# A minibinder against the strands of an ester cyclase

A tryptophan marks the site on this ester cyclase from Halobacteriales, sitting among nonpolar side chains on a sheet bordered by acidic residues. The structures and binding effects described here are all computed, and none has been measured.

Target: MVTTTRENKDVVRHYIEDAWNEAALDLVEDLIAAEAPHHDPTLSDRPDGPAGRKQSIQVYHTACPDVHISIEEMVAEDDLVAVRWTGRGTHEGELMGIEPTGTEIEITGMSINRMNEGQIAETWEVYDTHGMLQQIGVLPKQPTG

Starting minibinder: MSEDILEFEIYYYEKDENGNIRIYEVETFSFPRTEESLKKFMKELLKPMKEAEKKGYLLTLSIKKR

Predicted structure:
């Protein structure tokens, strides 16, 4: 597997567009390295590696059957690939113990991926968790600036 | 001229004995939405994120237009 920055971007794009957005869990085994840590501020109690990533995908697709991650920018340097994305979905299933509210959710996020030998070896999710919880009514509105 | 700004904040919190959240620190990062800035920032975010994971934290990420 060639590990150029262009090819690293291709792997991350394939993961988001084909594995994640389509809930094609079989592709996760190909794209996520064994034991790969996944740092998600919302879903912290999961195994490393493909198993935990499959669980994450299933959680969000169950909570929002219409969920979609749009890639807005993608940059790569050295062994890192970062994606800035927009996530949209309708809260139609249980999410983090919260019964569906029917609310349309839209959040901005970024994932930072460390690549190794053509696979995603570690990921940090950096997304608007506070705003997501406000949109579904779990957190109060923030004071105005 | 208008330009987009990405604004990222880490809210650090503690829970008191009743389970109430108290924010005690906020780190704010702002950068223009450019490829060069994103490359720089993806590297610069790793250390704060690793530190935030040792604590209670919430995140915001928003786009501001100028």
């Amino acid at each position: 597997m060639v590990t150029t920055t262009r090819e690293n971007k291709d792997v991350v794009r394939h993961y988001i567009e084909d594995a994640w957005n389509e809930a094609a869990l079989d592709l996760v085994e190909d794209l996520i390295a064994a034991e790969a840590p996944h740092h998600d501020p919302t879903l912290s109690d999961r195994p490393d590696g493909p198993a935990g990533r499959k669980q994450s995908i299933q959680v969000y697709h169950t909570a929002c059957p219409d969920v979609h991650i749009s890639i807005e920018e993608m940059v790569a340097e050295d062994d890192l690939v970062a994606v800035r994305w927009t996530g949209r979905g309708t809260h139609e299933g249980e999410l983090m113990g919260i019964e569906p509210t029917g609310t349309e959710i839209e959040i901005t996020g970024m994932s930072i991926n460390r690549m190794n030998e053509g696979q995603i070896a570690e990921t940090w999710e950096v997304y608007d968790t506070h705003g997501m919880l406000q949109q579904i009514g779990v957190l109060p509105k923030q004071p105005t600036g | 001229m208008s330009e987009d700004i990405l604004e990222f904040e880490i809210y650090y919190y503690e829970k008191d004995e009743n389970g109430n959240i108290r924010i005690y620190e906020v780190e704010t990062f702002s950068f223009p939405r450019t490829e060069e800035s994103l490359k720089k920032f993806m590297k610069e975010l790793l250390k704060p994120m690793k530190e935030a994971e040792k604590k209670g934290y919430l995140l915001t990420l928003s786009i501001k237009k100028r």

The binder lays its helix across the target's Val75, Ile112 and Trp124, while its third strand runs past the target's Val126 to His130. Edits and residues numbered up to 66 are the binder's unless marked otherwise, and higher numbers are the target's. Each candidate is built from the best design so far, the reference.

## The helix on the sheet

The predicted effect of M42K+L59Y on affinity is severely detrimental. Met42 lies against Val75, Leu80, Ala82 and Ile112, and burying a lysine there is probably costly. The candidate has no reliable pose, though, and the tyrosine may share the blame.

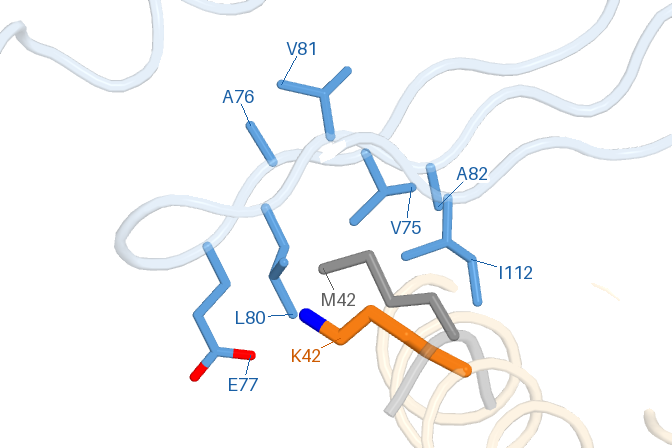
M42K near the target's Leu80, Ala82 and Ile112, with the old side chain gray, the new one orange and target residues blue. Each close-up shows one of several predicted models, with close polar atoms joined by dashes; the text counts only contacts that most of the models share.

E35Q+K39G+L45H is modelled to bind far worse, again without a dependable pose. Glu35 and Lys39 rest on Val75, and Leu45 on Ile112. Glycine may weaken the helix, and histidine may suit that greasy surface poorly.

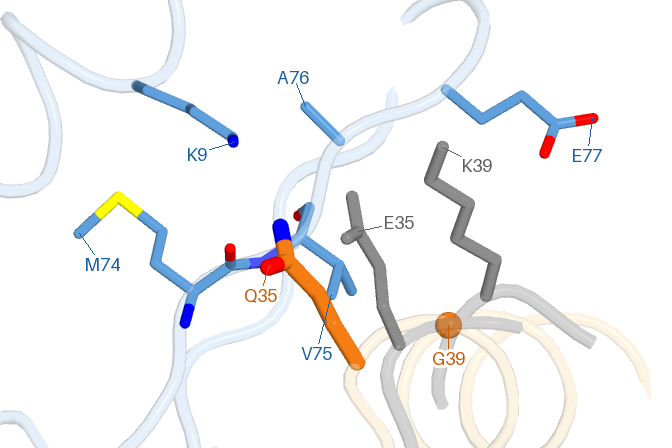
E35Q+K39G, laid onto the earlier pose, near the target's Val75 and Glu77.

## The third strand and the target's loop

R33Q+L59M+T60N is the stronger predicted binder and becomes the reference. Gln33 gives up a salt bridge to Glu73 but escapes the like charge of Arg84. Position 59 loses its hydrogen bonds to Thr129 and His130, while Asn60, replacing a threonine that only touches His130, bonds to both their backbones and to Asp128. That network is a plausible source of the gain, though no edit is isolated.

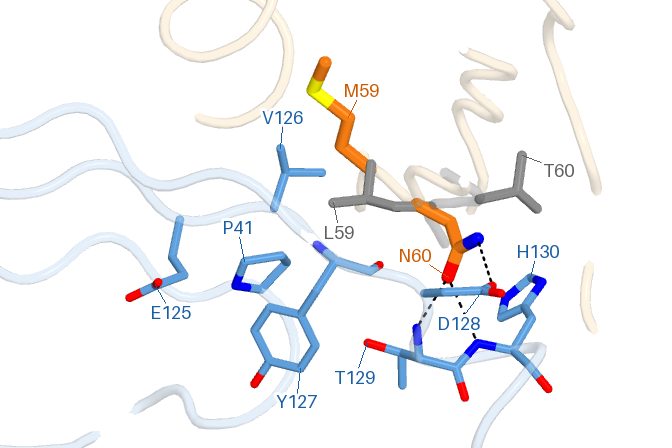
L59M+T60N beside the target's Asp128, Thr129 and His130.

I23A+T34S+N60G should come out about level with the reference. Ala23 and Ser34 only graze the target, and glycine drops the Asn60 bonds. New helix contacts with Val75, Glu77 and Met110 may compensate, but the asparagine appears dispensable here.

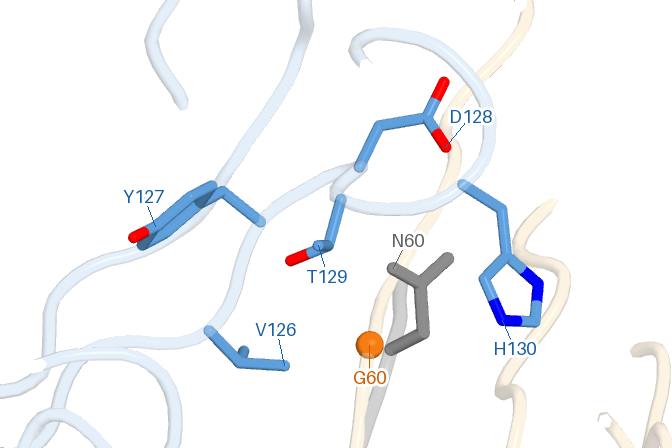
N60G near the target's Val126 to His130.

For F41L+L46I+N60K, the expected effect is detrimental. Ile46 keeps Leu46's partners, Ile112 and Trp124, but Leu41 hardly reaches Met110, where the phenylalanine rests. Lys60 touches Asp128 without a salt bridge or the asparagine's hydrogen bonds.

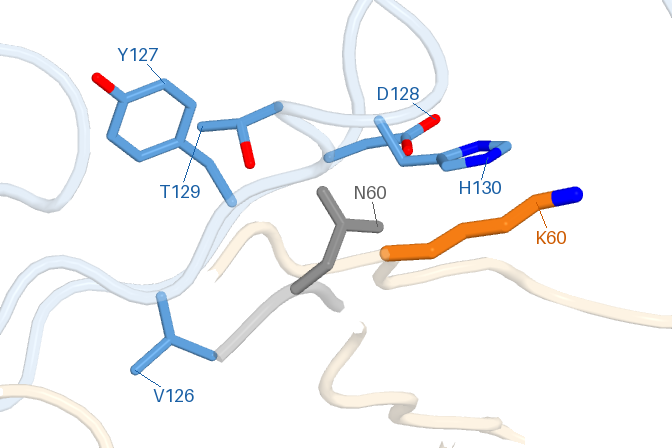
N60K beside the target's Asp128.

N60Q+L61I binds worse in the model. The longer amide still bonds to Asp128 and His130 but misses Thr129. Ile61 stays on Val126, yet loses Leu61's contact with Met110 and its backbone pairing with Tyr127 and Asp128.

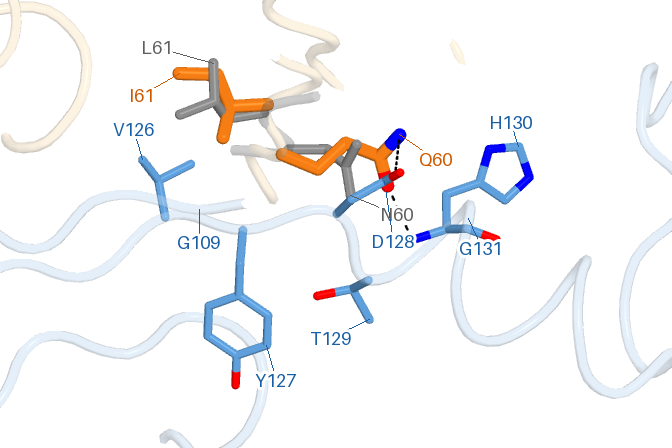
N60Q+L61I along the target's Val126 to His130.

## The two ends of the helix

F41M+K50L+E53N is the weaker predicted binder. Met41 still meets Met110, Leu50 still meets Trp124, and Asn53 keeps the hydrogen bond to the target's His39. Leu38 and Leu45 each lose a nonpolar contact, but the edited positions offer no clear explanation.

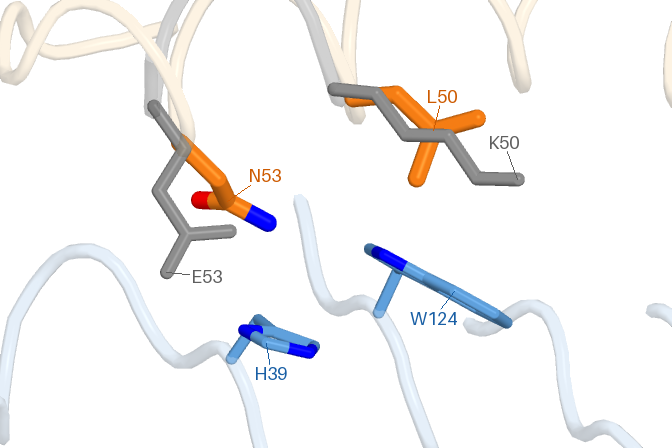
K50L+E53N beside the target's Trp124 and His39.

T34I+L38M+K39F is expected to fall behind the reference. Ile34 only brushes Glu73, Met38 extends to Arg84, and Phe39 spreads from Val75 onto Ala76 and Glu77. The added contacts bring no gain, perhaps because they put greasy groups against charged ones.

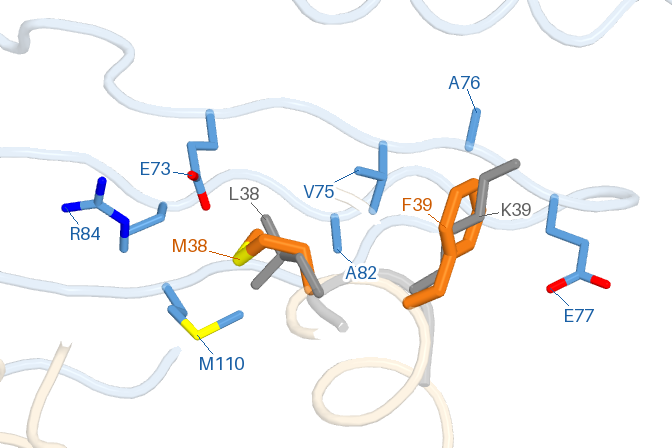
L38M+K39F near the target's Glu73, Val75, Glu77 and Arg84.

## Between the loop and the acidic edge

The computed effect of M49V+N60Y is strongly detrimental. Val49 retains the methionine's partners, Trp124 and Val126. Tyr60 leans on Thr129 and His130 without hydrogen bonds. Since glycine is tolerated without them, the ring's bulk or the shortening at 49 seems the likelier problem.

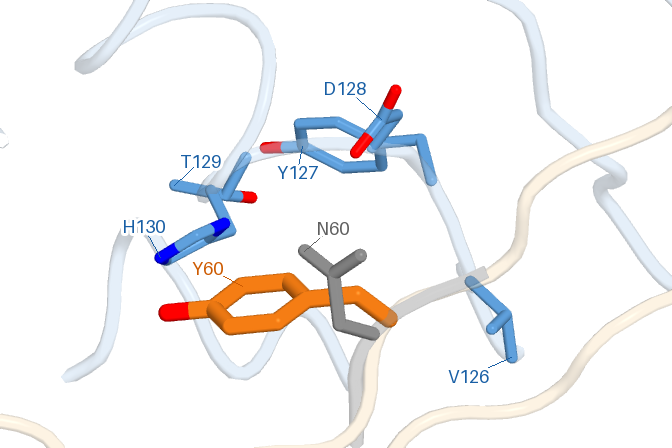
N60Y beside the target's Thr129 and His130.

L38N+N60L is predicted to bind far worse, and no trustworthy pose emerges. The edits put a polar group where Leu38 covers Val75 and Met110, and a nonpolar one where Asn60 bonds to the loop. Either mismatch could be responsible.

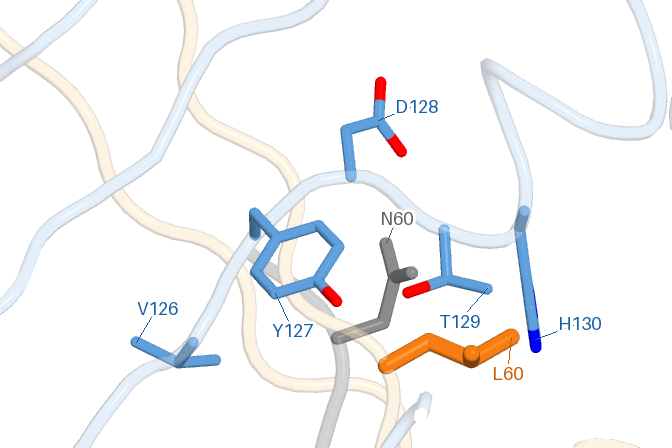
N60L, laid onto the earlier pose, near the target's Asp128 to His130.

L6E+L38W+L46F is much the weaker binder by prediction. Glu6 loses Leu6's contact with Arg84. Both aromatics keep the leucines' partners, and Trp38 adds Arg84, but their size may shift the binder, since Ile63 loses its hydrogen bond to Thr108.

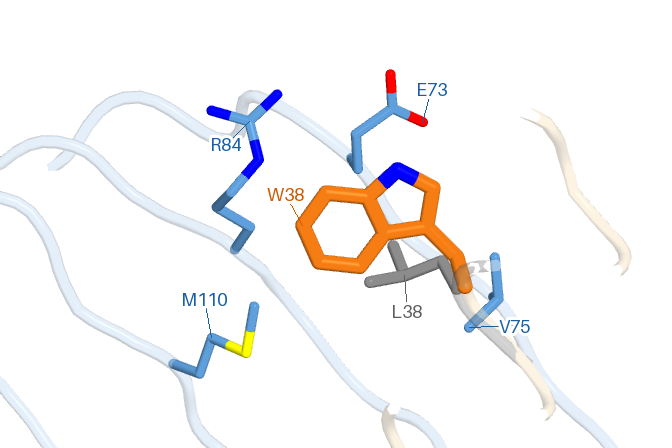
L38W among the target's Glu73, Val75, Arg84 and Met110.

F8L+L38N+K50R should land far behind the reference. Leu8 picks up Val126, and Arg50 stays on Trp124. Asn38 gains a hydrogen bond to Glu73 but lets go of Met110. Both Asn38 candidates fare very badly, which suggests a need for nonpolar packing, although each carries other edits.

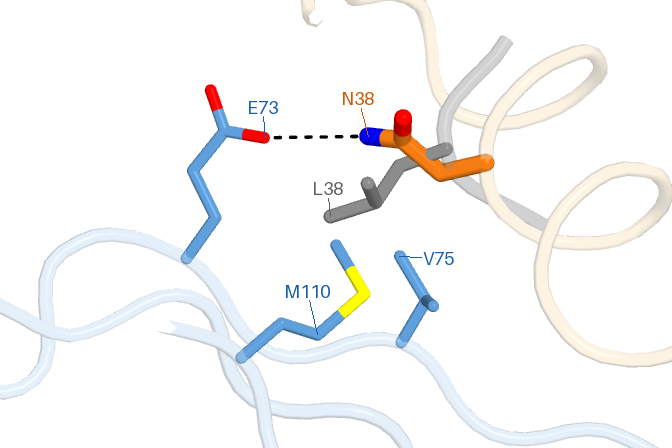
L38N near the target's Glu73, Val75 and Met110.

Q33R+K43R has a beneficial predicted effect and becomes the reference. The restored Arg33 regains its salt bridge to Glu73 despite nearby Arg84, and Arg43 keeps the lysine's bridge to Glu77. Ser62 also gains a hydrogen bond to Asp128. In hindsight, losing Arg33 probably did not drive the earlier improvement.

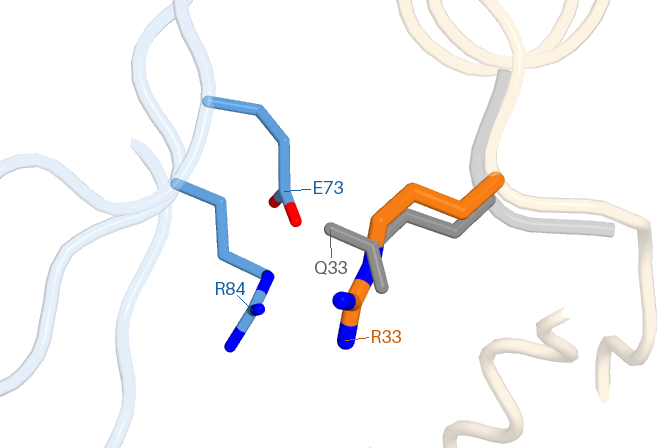
Q33R beside the target's Glu73 and Arg84.

## The strands around His130

E35F+N60V is modelled to bind far worse and finds no convincing pose. Glu35 only skims Val75, so a phenylalanine there may have little to lie on. Valine brings a branched, nonpolar group to the loop where Asn60 makes its bonds.

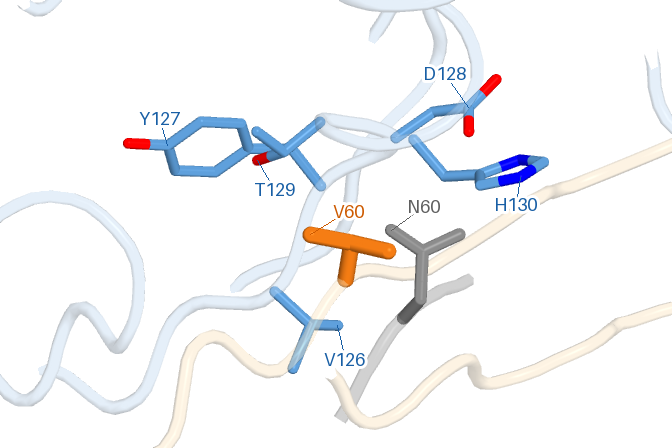
N60V near the target's Asp128, Thr129 and His130.

Y11S+N60D+L61Q is a far weaker predicted binder. Ser11 loses the tyrosine's hydrogen bond and packing with His130. Asp60 bonds to Thr129 and His130 but no longer to Asp128, which may repel it. Gln61 loses the backbone pairing and sets a polar group against Val126.

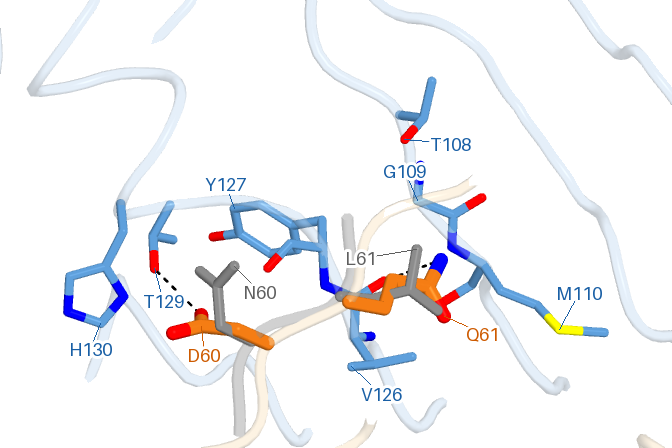
N60D+L61Q along the target's Val126, Tyr127, Thr129 and His130.

K55E+L61I+S62V should come out ahead, and it becomes the reference. Position 55 has no steady contact before or after. Ile61 keeps Val126 and Tyr127 without the backbone pairing, and Val62 gives up the serine's bond to Asp128. Leu46 gains Leu80, but the contacts do not really explain the improvement. Both new β-branched residues may stabilize the strand, in which case the earlier setback with Ile61 could reflect its partner, Gln60.

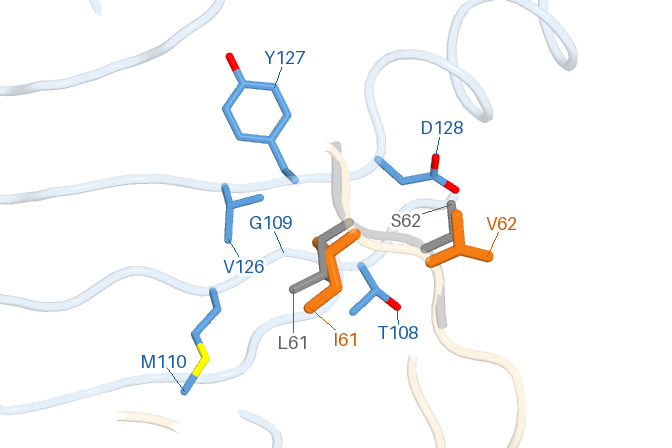
L61I+S62V beside the target's Val126, Tyr127 and Asp128.

For F8I+N18K+M59L, essentially no effect on affinity is expected, and the reference stays. Ile8 loses the phenylalanine's contact with Arg84, which Leu6 takes up. Position 18 remains clear of the target, and Leu59, like the methionine, only grazes Val126.

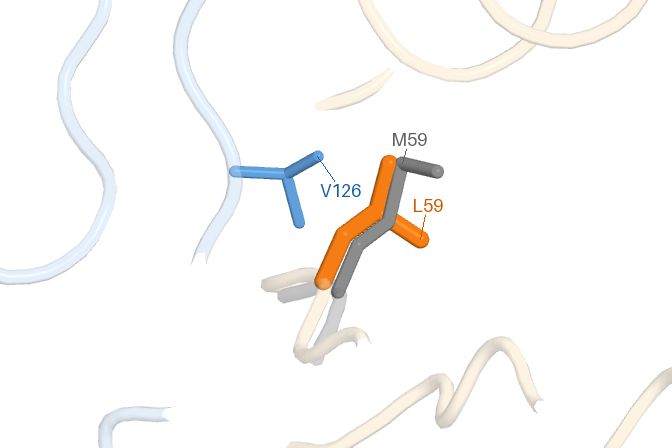
M59L near the target's Val126.

S2N+I23L+M59L binds worse in the model. Position 2 makes no steady contact, and Leu59 remains marginal. Ile23 rests on His130, whereas Leu23 does not, and Ile21 loses the histidine too. Uncovering His130 is thus the likeliest cost.

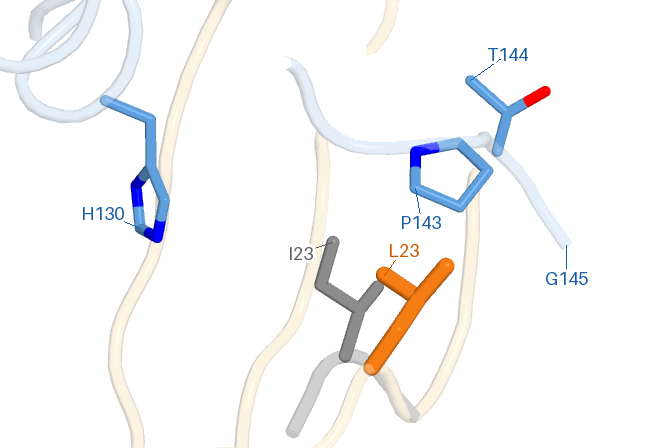
I23L near the target's His130 and Thr144.

## What the target asks of a binder

The best design is the K55E+L61I+S62V candidate, which also carries K43R, L59M and T60N. It has a confidently modelled interface and is predicted to bind far better than the start.

Final sequence: MSEDILEFEIYYYEKDENGNIRIYEVETFSFPRTEESLKKFMRELLKPMKEAEKEGYLMNIVIKKR

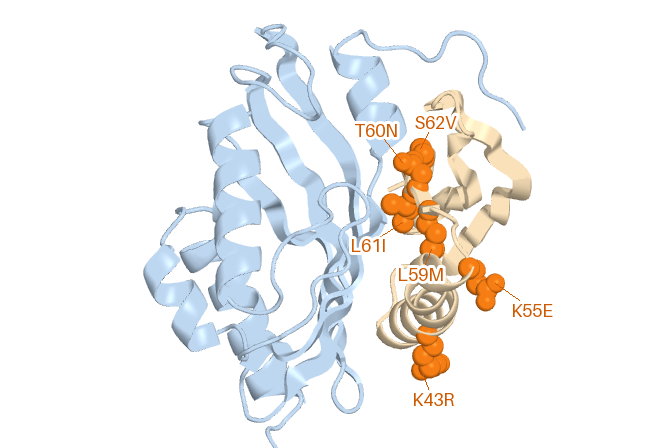
The final complex, with the target pale blue, the binder pale orange and side chains that differ from the start as orange spheres.

The predictions favor a nonpolar helix face, with Leu38 on Val75, Phe41 on Met110, Met42 on Leu80, Ala82 and Ile112, and Leu46 and Met49 against Trp124. At the acidic edge, they favor arginines at 33 and 43, paired with Glu73 and Glu77.

On the third strand, they favor asparagine at 60 for the Asp128 to His130 loop, with glycine tolerated, and an aliphatic residue at 61 against Val126. Tyr13, Ile21 and Ile23 cover His130.

They weigh against polar or charged residues at 38, 42 and 61, large aromatics at 38 and 46, and longer, nonpolar or charged replacements for Asn60. Because every candidate combines edits, these preferences are inferences from the whole series.